# Changing a nanobody against AmmeMemoRadiSam system protein B

Target, AmmeMemoRadiSam system protein B from Thermococci: MVIASTDMMHYGYAYGYMPFRARGDDLLGRIREWDFRVIQKILEFDYKGMFDEIRKMDHTMCGPGGVATAIVFSRLSGAVEAEVLHYTTSFEVSRSTDAIVGYVSIVMRKA

Starting binder, a nanobody, with both chains numbered sequentially: QVQLVESGGGSVQAGGSLRLSCAASGNIENVITMGWFRQAPGKEREGVAALVRFSDKTYYADSVKGRFTVSLDNAKNTVYLQMNSLKPEDTALYYCAASNGISIDFGGLYSSRYYWGQGTQVTVSA

Backbone model:
């Protein structure tokens, strides 16, 4: 069993990264959708597709090399299932929209 | 919690068509995979078709490829199974399933975190 946790999008003026604009609850929804384009590739064990999505989106995910290593190691160990344990944003704690960070935890395991 | 409600089952003669529907509600934000399993009497439950919510990827059992189509209406959170050219061997209880994850082995599309519907019966007469 392998667990990967990482920071995803770094949204806002403070990060110089605002690939879209939205109001209120729509903003958090757009951020989740943005992150899940990358997360889906991780869940598919598709580390090449993960890097392709990151490049296309100019995504701010931390440590994509470390996540790719976790994918490869888990596959060599017989993992065939991956799922999101938790996804949240810094907004859930800070209540600030000036700088928002997405966070994900993913488990990779044998069937 | 995630609730799944199936509809559209019934009886049909071989060569006929049916369309199953499954409406998802509750805490569906993290649902990634939706699909269909079936279980005939005396057999193990088997995967039929699944799709990945945020992509073009779909998965089909070999026995249904070309006859069945899985699709999703994201606005209604409803997954469909269009079943064409039905055969008596398609007779089974059909279950809607949802998961927060992906299995890359469709024949072993198992996850301890599947949410299940109650099932809808499909009966195909010779």
């Amino acid at each position: 069993m392998v667990i990967a946790s990482t920071d995803m999008m770094h949204y806002g003026y403070a990060y110089g990264y605002m690939p879209f604009r939205a109001r209120g609850d729509d903003l958090l929804g757009r951020i989740r959708e943005w992150d899940f384009r990358v997360i889906q590739k991780i869940l598919e064990f598709d580390y090449k597709g993960m890097f392709d999505e990151i490049r296309k989106m100019d995504h701010t995910m931390c440590g994509p090399g470390g996540v790719a290593t976790a994918i490869v190691f888990s596959r060599l160990s017989g993992a065939v299932e991956a799922e999101v344990l938790h996804y949240t944003t810094s907004f859930e704690v800070s209540r600030s929209t000036d700088a928002i960070v997405g966070y994900v935890s993913i488990v990779m395991r044998k069937a | 919690q995630v609730q799944l409600v199936e509809s559209g089952g019934g009886s049909v003669q071989a060569g006929g068509s049916l369309r199953l529907s499954c409406a998802a509600s509750g805490n569906i934000e993290n649902v990634i995979t939706m699909g269909w399993f079936r279980q005939a009497p005396g057999k193990e439950r088997e995967g039929v078709a699944a799709l990945v919510r945020f992509s073009d990827k779909t998965y089909y059992a070999d026995s249904v490829k070309g006859r069945f189509t899985v699709s999703l209406d994201n606005a209604k959170n409803t997954v469909y199974l269009q079943m064409n050219s039905l055969k008596p061997e398609d007779t089974a209880l059909y279950y809607c399933a949802a998961s927060n994850g992906i299995s890359i082995d469709f024949g072993g599309l198992y996850s301890s975190r599947y949410y299940w519907g109650q099932g809808t019966q499909v009966t195909v007469s010779a």

The structures below, and the verdicts on binding drawn from them, are computed from predicted models, not measured.

## 1. S55D and N100D

The starting binder is the first working design. Its S55, in CDR2, only grazes target Q40. N100, in CDR3, pairs backbone to backbone with target V84. This mutant makes both residues aspartate.

Judged against the working design, the S55D and N100D mutant's predicted hold on the target is much looser, so the working design stays as it was. The model does not place either aspartate with confidence. A likely problem is charge: both changes add a negative group to a binder that faces target E44 and E83.

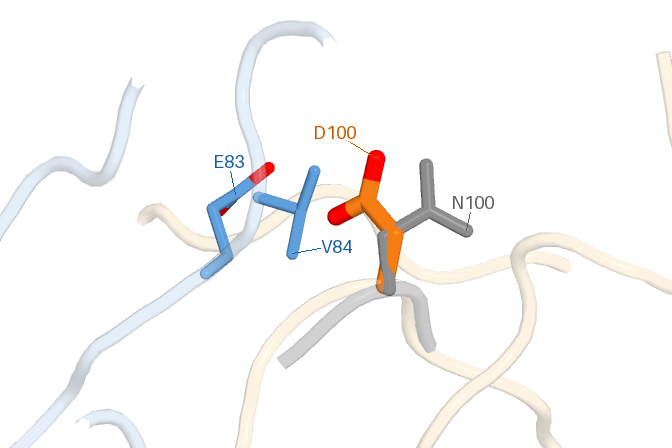
Close-up of N100D laid onto the earlier design's pose, with target E83 and V84 in blue, the old side chain in gray and the new one in orange. Throughout, dashed lines are the polar contacts of just the one model drawn; a bond that most other predictions lack is treated as absent in the text.

## 2. I104L and R113Y

Binder I104, in CDR3, lies against target E44, F45, R75 and V80, and also shares a backbone hydrogen bond with V80. R113, further along the loop, forms a salt bridge with target E83. The changes are I104L and R113Y.

On the matter of I104L and R113Y, predicted binding is essentially unaffected, and the working design is kept. L104 holds most of the old contacts but loses E44. Y113 has no lasting contact, yet its neighbor Y114 now hydrogen-bonds to E83, which may make up for the lost salt bridge.

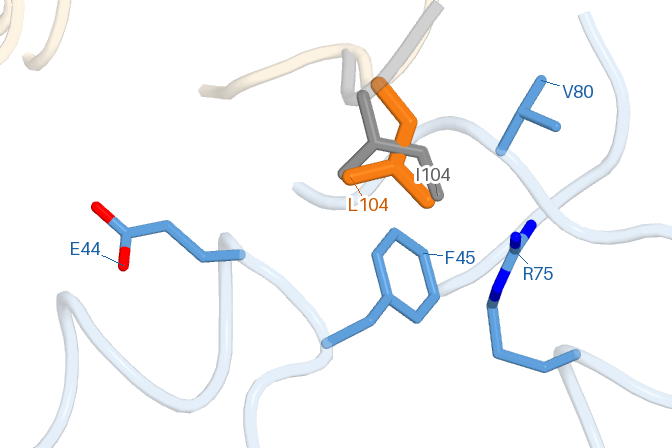
Close-up of I104L with target E44, F45, R75 and V80.

## 3. F54Q and K57Y

Two CDR2 residues change here. Binder F54 rests on target F36, ring near ring, and K57 makes a salt bridge with target E44. Glutamine replaces the first and tyrosine the second.

With F54Q and K57Y in place, the binder is predicted to underperform the working design, which carries on unchanged. Neither new side chain has a dependable position in the model. The likely cost is that glutamine is polar where F36 offers a greasy surface, while tyrosine lacks the positive charge that suits E44.

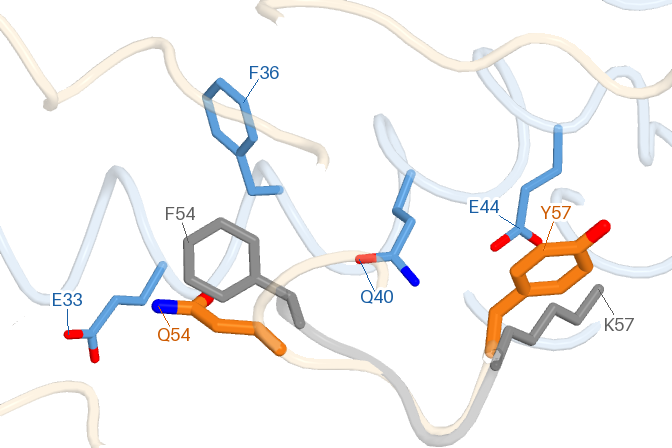
Close-up of F54Q and K57Y with target E33, F36, Q40 and E44.

## 4. K57R and N100G

K57 is changed again, this time to arginine, which keeps the positive charge facing target E44. Alongside it, N100 becomes glycine at the point where the binder's backbone pairs with target V84.

Judged against the working design, the K57R and N100G mutant's predicted hold is looser, and it is not carried forward. Neither residue is confidently placed, so the contacts do not explain the result. Loss of charge at 57 cannot be the reason, since arginine is as positive as lysine.

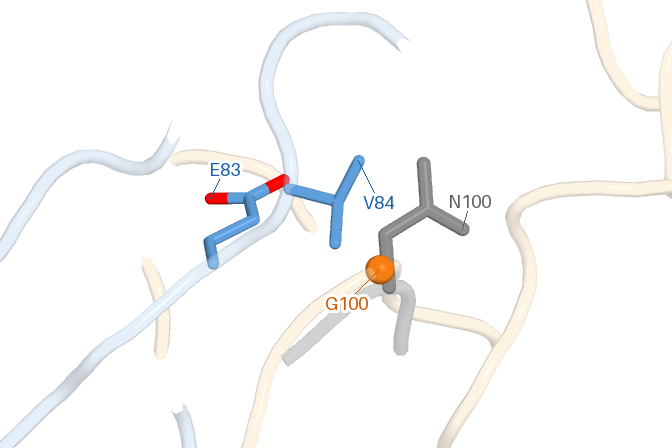
Close-up of N100G with target E83 and V84.

## 5. I102S and Y110S

Binder I102, in the middle of CDR3, covers target L43 and E44 and pairs through its backbone with A82. Y110, later in the loop, merely brushes target E81. Both become serine.

On the matter of I102S and Y110S, predicted binding suffers, and the working design remains. The model is unsure of both serines. The probable loss is at 102, where a small polar side chain offers target L43 much less greasy surface than isoleucine, though the pairing of changes leaves Y110S a possible contributor.

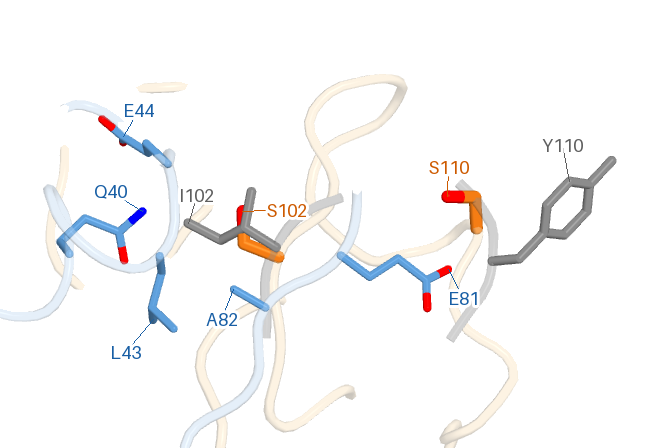
Close-up of I102S and Y110S with target Q40, L43, E44, E81 and A82.

## 6. I32W and V52H

Binder I32, in CDR1, sits on target L43, and V52, in CDR2, sits on target Q40. This mutant puts a larger ring at each position: tryptophan at 32 and histidine at 52.

With I32W and V52H in place, the binder is predicted to fall far short of the working design, which stands. Neither ring settles into a reliable pose. Size is the likeliest obstacle, as both replacements are bulkier than the residues they displace, but the two effects cannot be separated.

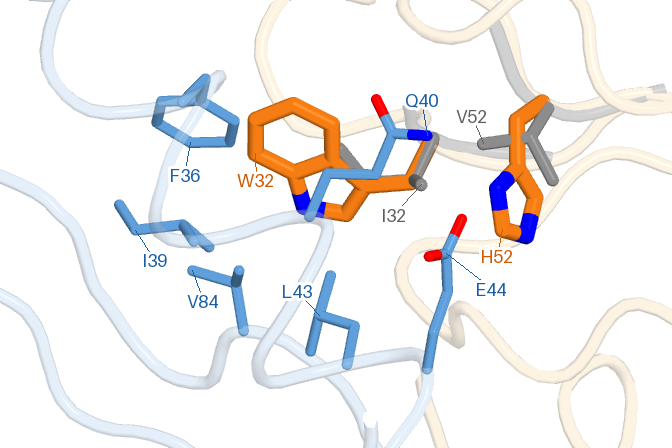
Close-up of I32W and V52H laid onto the earlier design's pose, with target F36, I39, Q40, L43, E44 and V84.

## 7. S103D and S112R

Both changes are in CDR3. Binder S103 rests against target E81, while S112 comes only loosely near target E81 and R109. Aspartate goes in at 103 and arginine at 112.

Judged against the working design, the S103D and S112R mutant's predicted hold is looser, so nothing is carried forward. The new side chains are not confidently positioned. The aspartate probably hurts, because it sets a negative charge beside the equally negative E81.

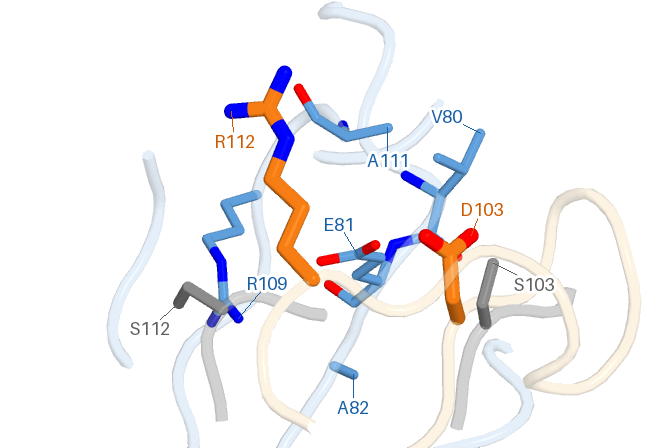
Close-up of S112R and S103D laid onto the earlier design's pose, with target V80, E81, A82, R109 and A111.

## 8. I32V and V52G

Positions 32 and 52 change together once more, now to smaller residues. I32, on target L43, becomes valine, and V52, on target Q40, becomes glycine.

On the matter of I32V and V52G, predicted binding improves, and this mutant becomes the working design. V32 touches target F36 as well as L43. G52 itself hardly meets Q40, but F54 gains a backbone hydrogen bond to Q40 and S55 now rests on it; I104 gives up E44. Trimming bulk may let CDR2 settle closer to Q40, though which change matters more is unknown.

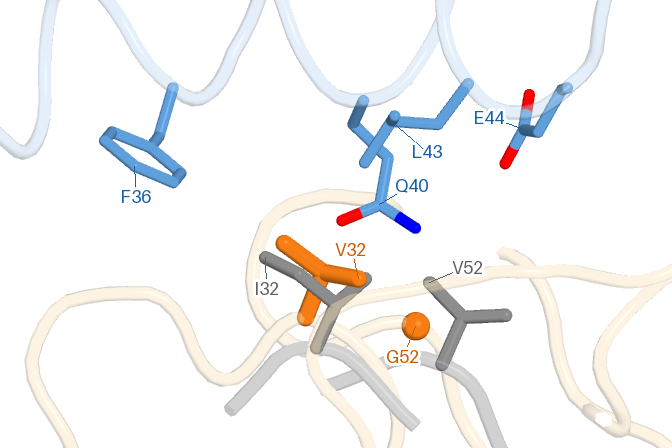
Close-up of I32V and V52G with target F36, Q40, L43 and E44.

## 9. F54Y and I104F

In the new working design, binder F54 contacts target E33, F36 and Q40 and makes its backbone hydrogen bond to Q40. I104 lies on target F45, R75 and V80. The changes are F54Y and I104F.

With F54Y and I104F in place, the binder is predicted to underperform the working design, which is retained. F104 reproduces the contacts of I104. Y54 keeps E33 and F36 but loses Q40 altogether, hydrogen bond included. That loss is the visible difference, although the larger ring at 104 could also carry a cost.

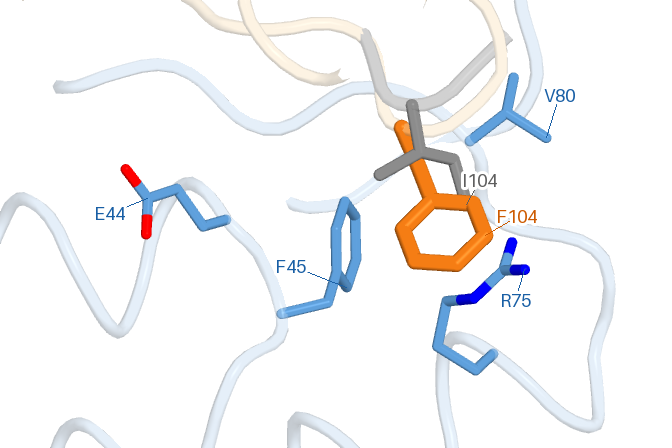
Close-up of I104F with target E44, F45, R75 and V80.

## 10. N30I, G52Q, S55R and I104F

Four changes come together. Binder N30 touches target V84, G52 skims Q40, S55 rests on Q40, and I104 covers F45, R75 and V80. They become isoleucine, glutamine, arginine and phenylalanine.

Judged against the working design, the N30I, G52Q, S55R and I104F mutant's predicted hold is looser, and the design does not move. There are gains: I30 reaches target H86, Q52 hydrogen-bonds to Q40, and R55 bridges to E44. Against them, R55 crowds target K41, R53 now lies near target R32, and F54 loses its bond to Q40. Repulsion between positive charges is a reasonable suspect.

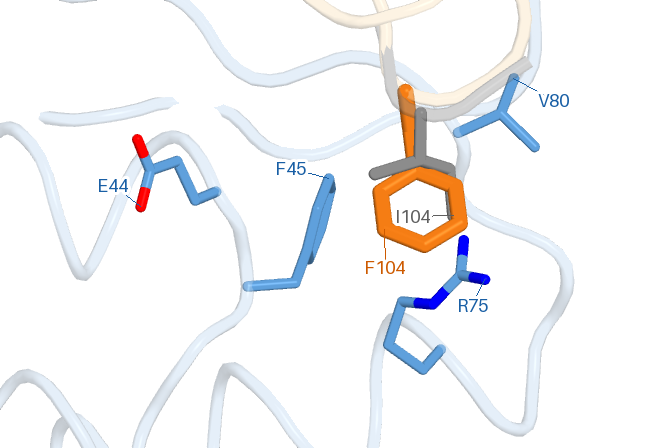
Close-up of I104F with target E44, F45, R75 and V80.

## 11. G52A, F54E, S55F and I102V

This mutant makes three changes in CDR2 and one in CDR3. G52 and S55 both meet target Q40, F54 spans E33, F36 and Q40, and I102 sits on L43 while pairing with A82. The replacements are alanine at 52, glutamate at 54, phenylalanine at 55 and valine at 102.

On the matter of G52A, F54E, S55F and I102V, predicted binding suffers badly, and the working design stays. E54 finds a salt bridge with target R32 but sits close to the like-charged E33. F55 gains R37, and V102 keeps its old contacts and adds E44. The charge at 54, in place of a greasy ring, is the likeliest fault.

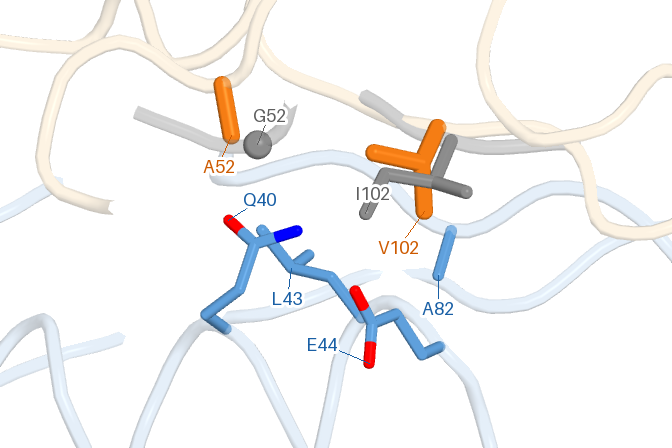
Close-up of I102V and G52A with target Q40, L43, E44 and A82.

## 12. F54V and R113K

F54 is exchanged for valine, greasy but smaller and without a ring. R113, which bridges to target E83 while sitting near the like-charged target R109, becomes lysine.

With F54V and R113K in place, the binder is predicted to underperform the working design, so neither change is kept. K113 behaves just as R113 did. V54 still touches F36 but loses E33 and Q40, so the smaller side chain probably covers too little of the target.

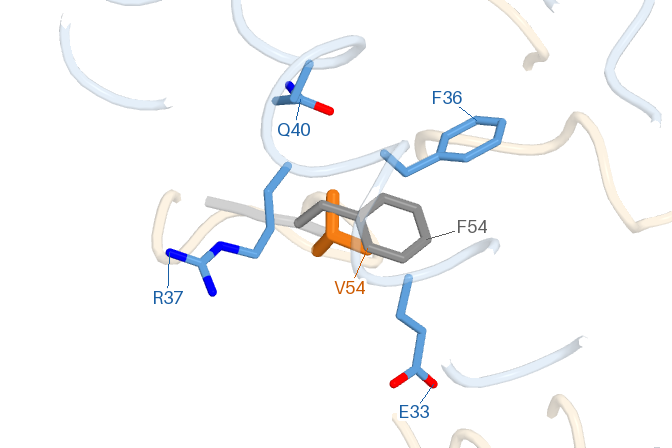
Close-up of F54V with target E33, F36, R37 and Q40.

## 13. N100S, G101L, I102V and D105S

Four CDR3 residues change. N100 touches target E83 and pairs with V84; G101 skims A82 and E83; I102 sits on L43 and pairs with A82; D105 lies on V80. They become serine, leucine, valine and serine.

Judged against the working design, the N100S, G101L, I102V and D105S mutant's predicted hold is firmer, and it becomes the new working design. S100 loses the V84 pairing and S105 loses V80, but L101 rests on E83 and V102 adds E44. In CDR2, S55 hydrogen-bonds to E44 and D56 bridges to K41, a natural match of opposite charges. No single change can claim the gain.

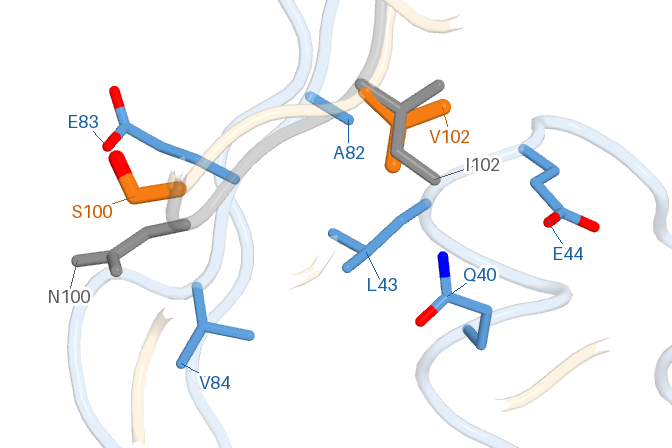
Close-up of I102V and N100S with target Q40, L43, E44, A82, E83 and V84.

## 14. R53K, S55G, S103G and I104L

Binder R53 barely reaches target Q40. S55 rests on Q40 and hydrogen-bonds to E44, the side chain of S103 hydrogen-bonds to the backbone of V80, and I104 covers F45, R75 and V80. The changes are R53K, S55G, S103G and I104L.

On the matter of R53K, S55G, S103G and I104L, predicted binding suffers, and the working design holds its place. K53 acts like R53, and L104 loses F45. Both glycines lose the serine hydrogen bonds, as expected of a residue with no side chain to make them, which probably accounts for part of the drop.

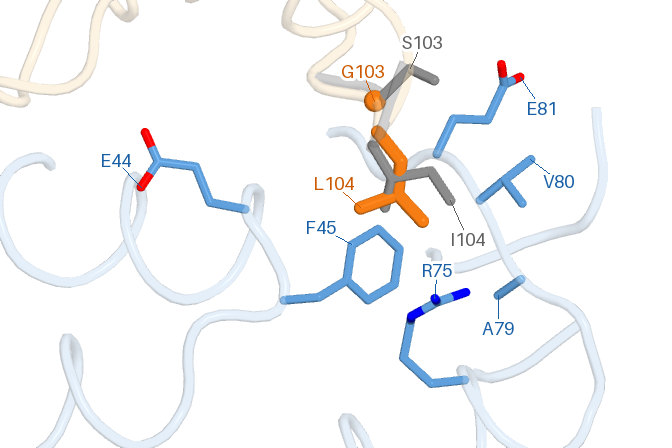
Close-up of I104L and S103G with target E44, F45, R75, A79, V80 and E81.

## 15. S55R and S103D

The same two serines change again, S55 to arginine and S103 to aspartate. At stake are the hydrogen bonds to target E44 and to the backbone of V80.

With S55R and S103D in place, the binder is predicted to do far worse than the working design, which is kept. Neither charged side chain is placed with confidence. A plausible reason is that the aspartate brings negative charge near target E81, while the arginine comes near target K41.

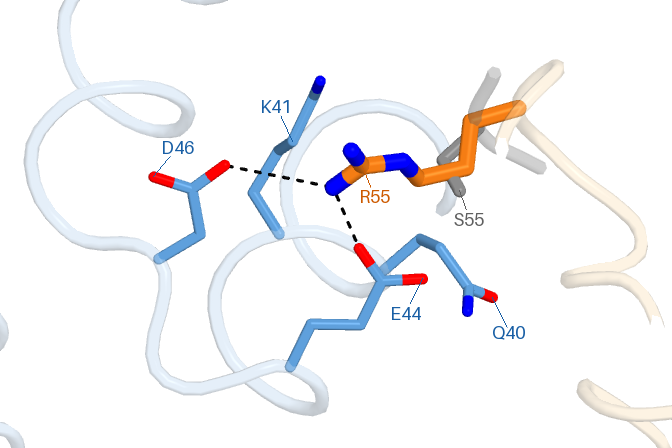
Close-up of S55R with target Q40, K41, E44 and D46.

## 16. S100L and S103T

Binder S100 only skirts target E83, and S103 holds the backbone of V80. Leucine replaces the first and threonine, which keeps a hydroxyl, the second.

Judged against the working design, the S100L and S103T mutant's predicted hold is looser, and the working design is unchanged. L100 makes no more of E83 than serine did. T103 only grazes V80 and E81, its hydrogen bond gone; the slightly bulkier side chain may fit less well.

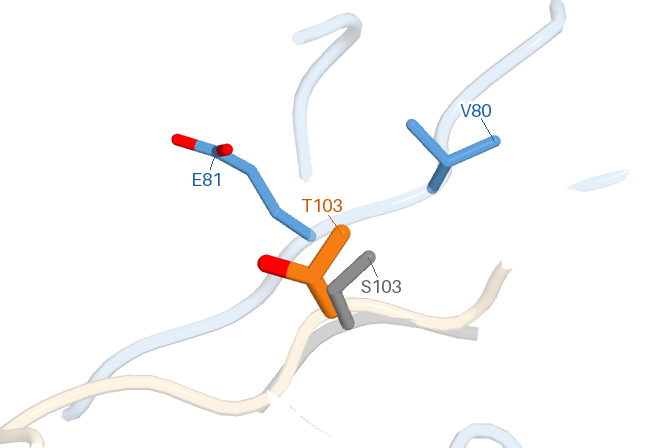
Close-up of S103T with target V80 and E81.

## 17. V32H and S111Y

Binder V32 nestles against target F36 and L43, and its backbone hydrogen-bonds to Q40. S111, in CDR3, barely meets target E81. They become histidine and tyrosine.

On the matter of V32H and S111Y, predicted binding suffers badly, and neither change is adopted. H32 keeps every old contact and adds a hydrogen bond to Q40, but F54 loses its backbone bond to Q40 and S55 no longer rests there. A polar ring may suit greasy F36 and L43 poorly, yet the contacts do not fully explain so large a fall.

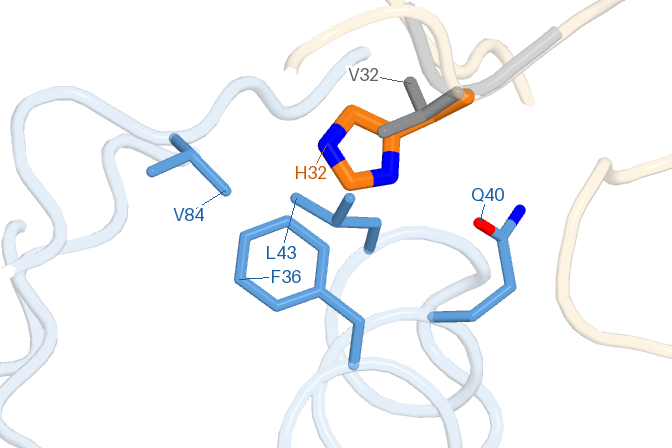
Close-up of V32H with target F36, Q40, L43 and V84.

## The final design

The best design is the mutant from trial 13, which also carries I32V and V52G from trial 8. It is predicted to bind far better than the starting binder.

Final binder: QVQLVESGGGSVQAGGSLRLSCAASGNIENVVTMGWFRQAPGKEREGVAALGRFSDKTYYADSVKGRFTVSLDNAKNTVYLQMNSLKPEDTALYYCAASSLVSISFGGLYSSRYYWGQGTQVTVSA

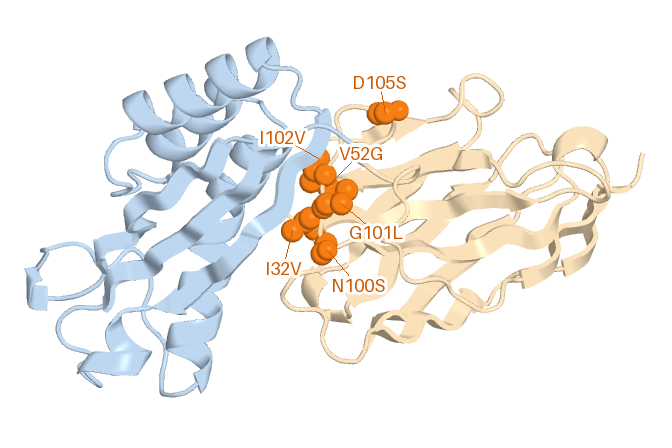
The whole final complex, with the target in pale blue, the binder in pale orange and the side chains that differ from the start as orange spheres.

## What this target wants from a binder

The predictions favor a greasy center with well-matched charges around it. At 32, a compact valine suits target F36 and L43, while tryptophan and histidine both appear in much weaker mutants. At 54, phenylalanine looks hard to replace: glutamine, tyrosine, glutamate and valine all come with losses, though always beside other changes. At 102, a greasy side chain is favored. Valine appears in one success and one failure, so it seems tolerated, whereas serine appears only in a failure. At 104, isoleucine is the safe choice; leucine is neutral in one pairing, and phenylalanine loses in both of its trials.

Small residues are favored at 52 and 55. Glycine at 52 arrives with a gain, and serine at 55 can reach target E44, while aspartate, arginine, phenylalanine and glycine at 55 all sit in weaker mutants. Serine at 103 holds the backbone of V80, and aspartate, glycine and threonine there never accompany a gain.

For charge, the predictions favor a positive residue at 57 near E44, a negative one at 56 near K41, and a positive one at 113 near E83, although tyrosine at 113 costs little in its one trial. What to avoid is negative charge near E81 or E83, added positive charge near K41 or R32, and bulk at 32. Since every mutant combines changes, these are leanings to test one at a time.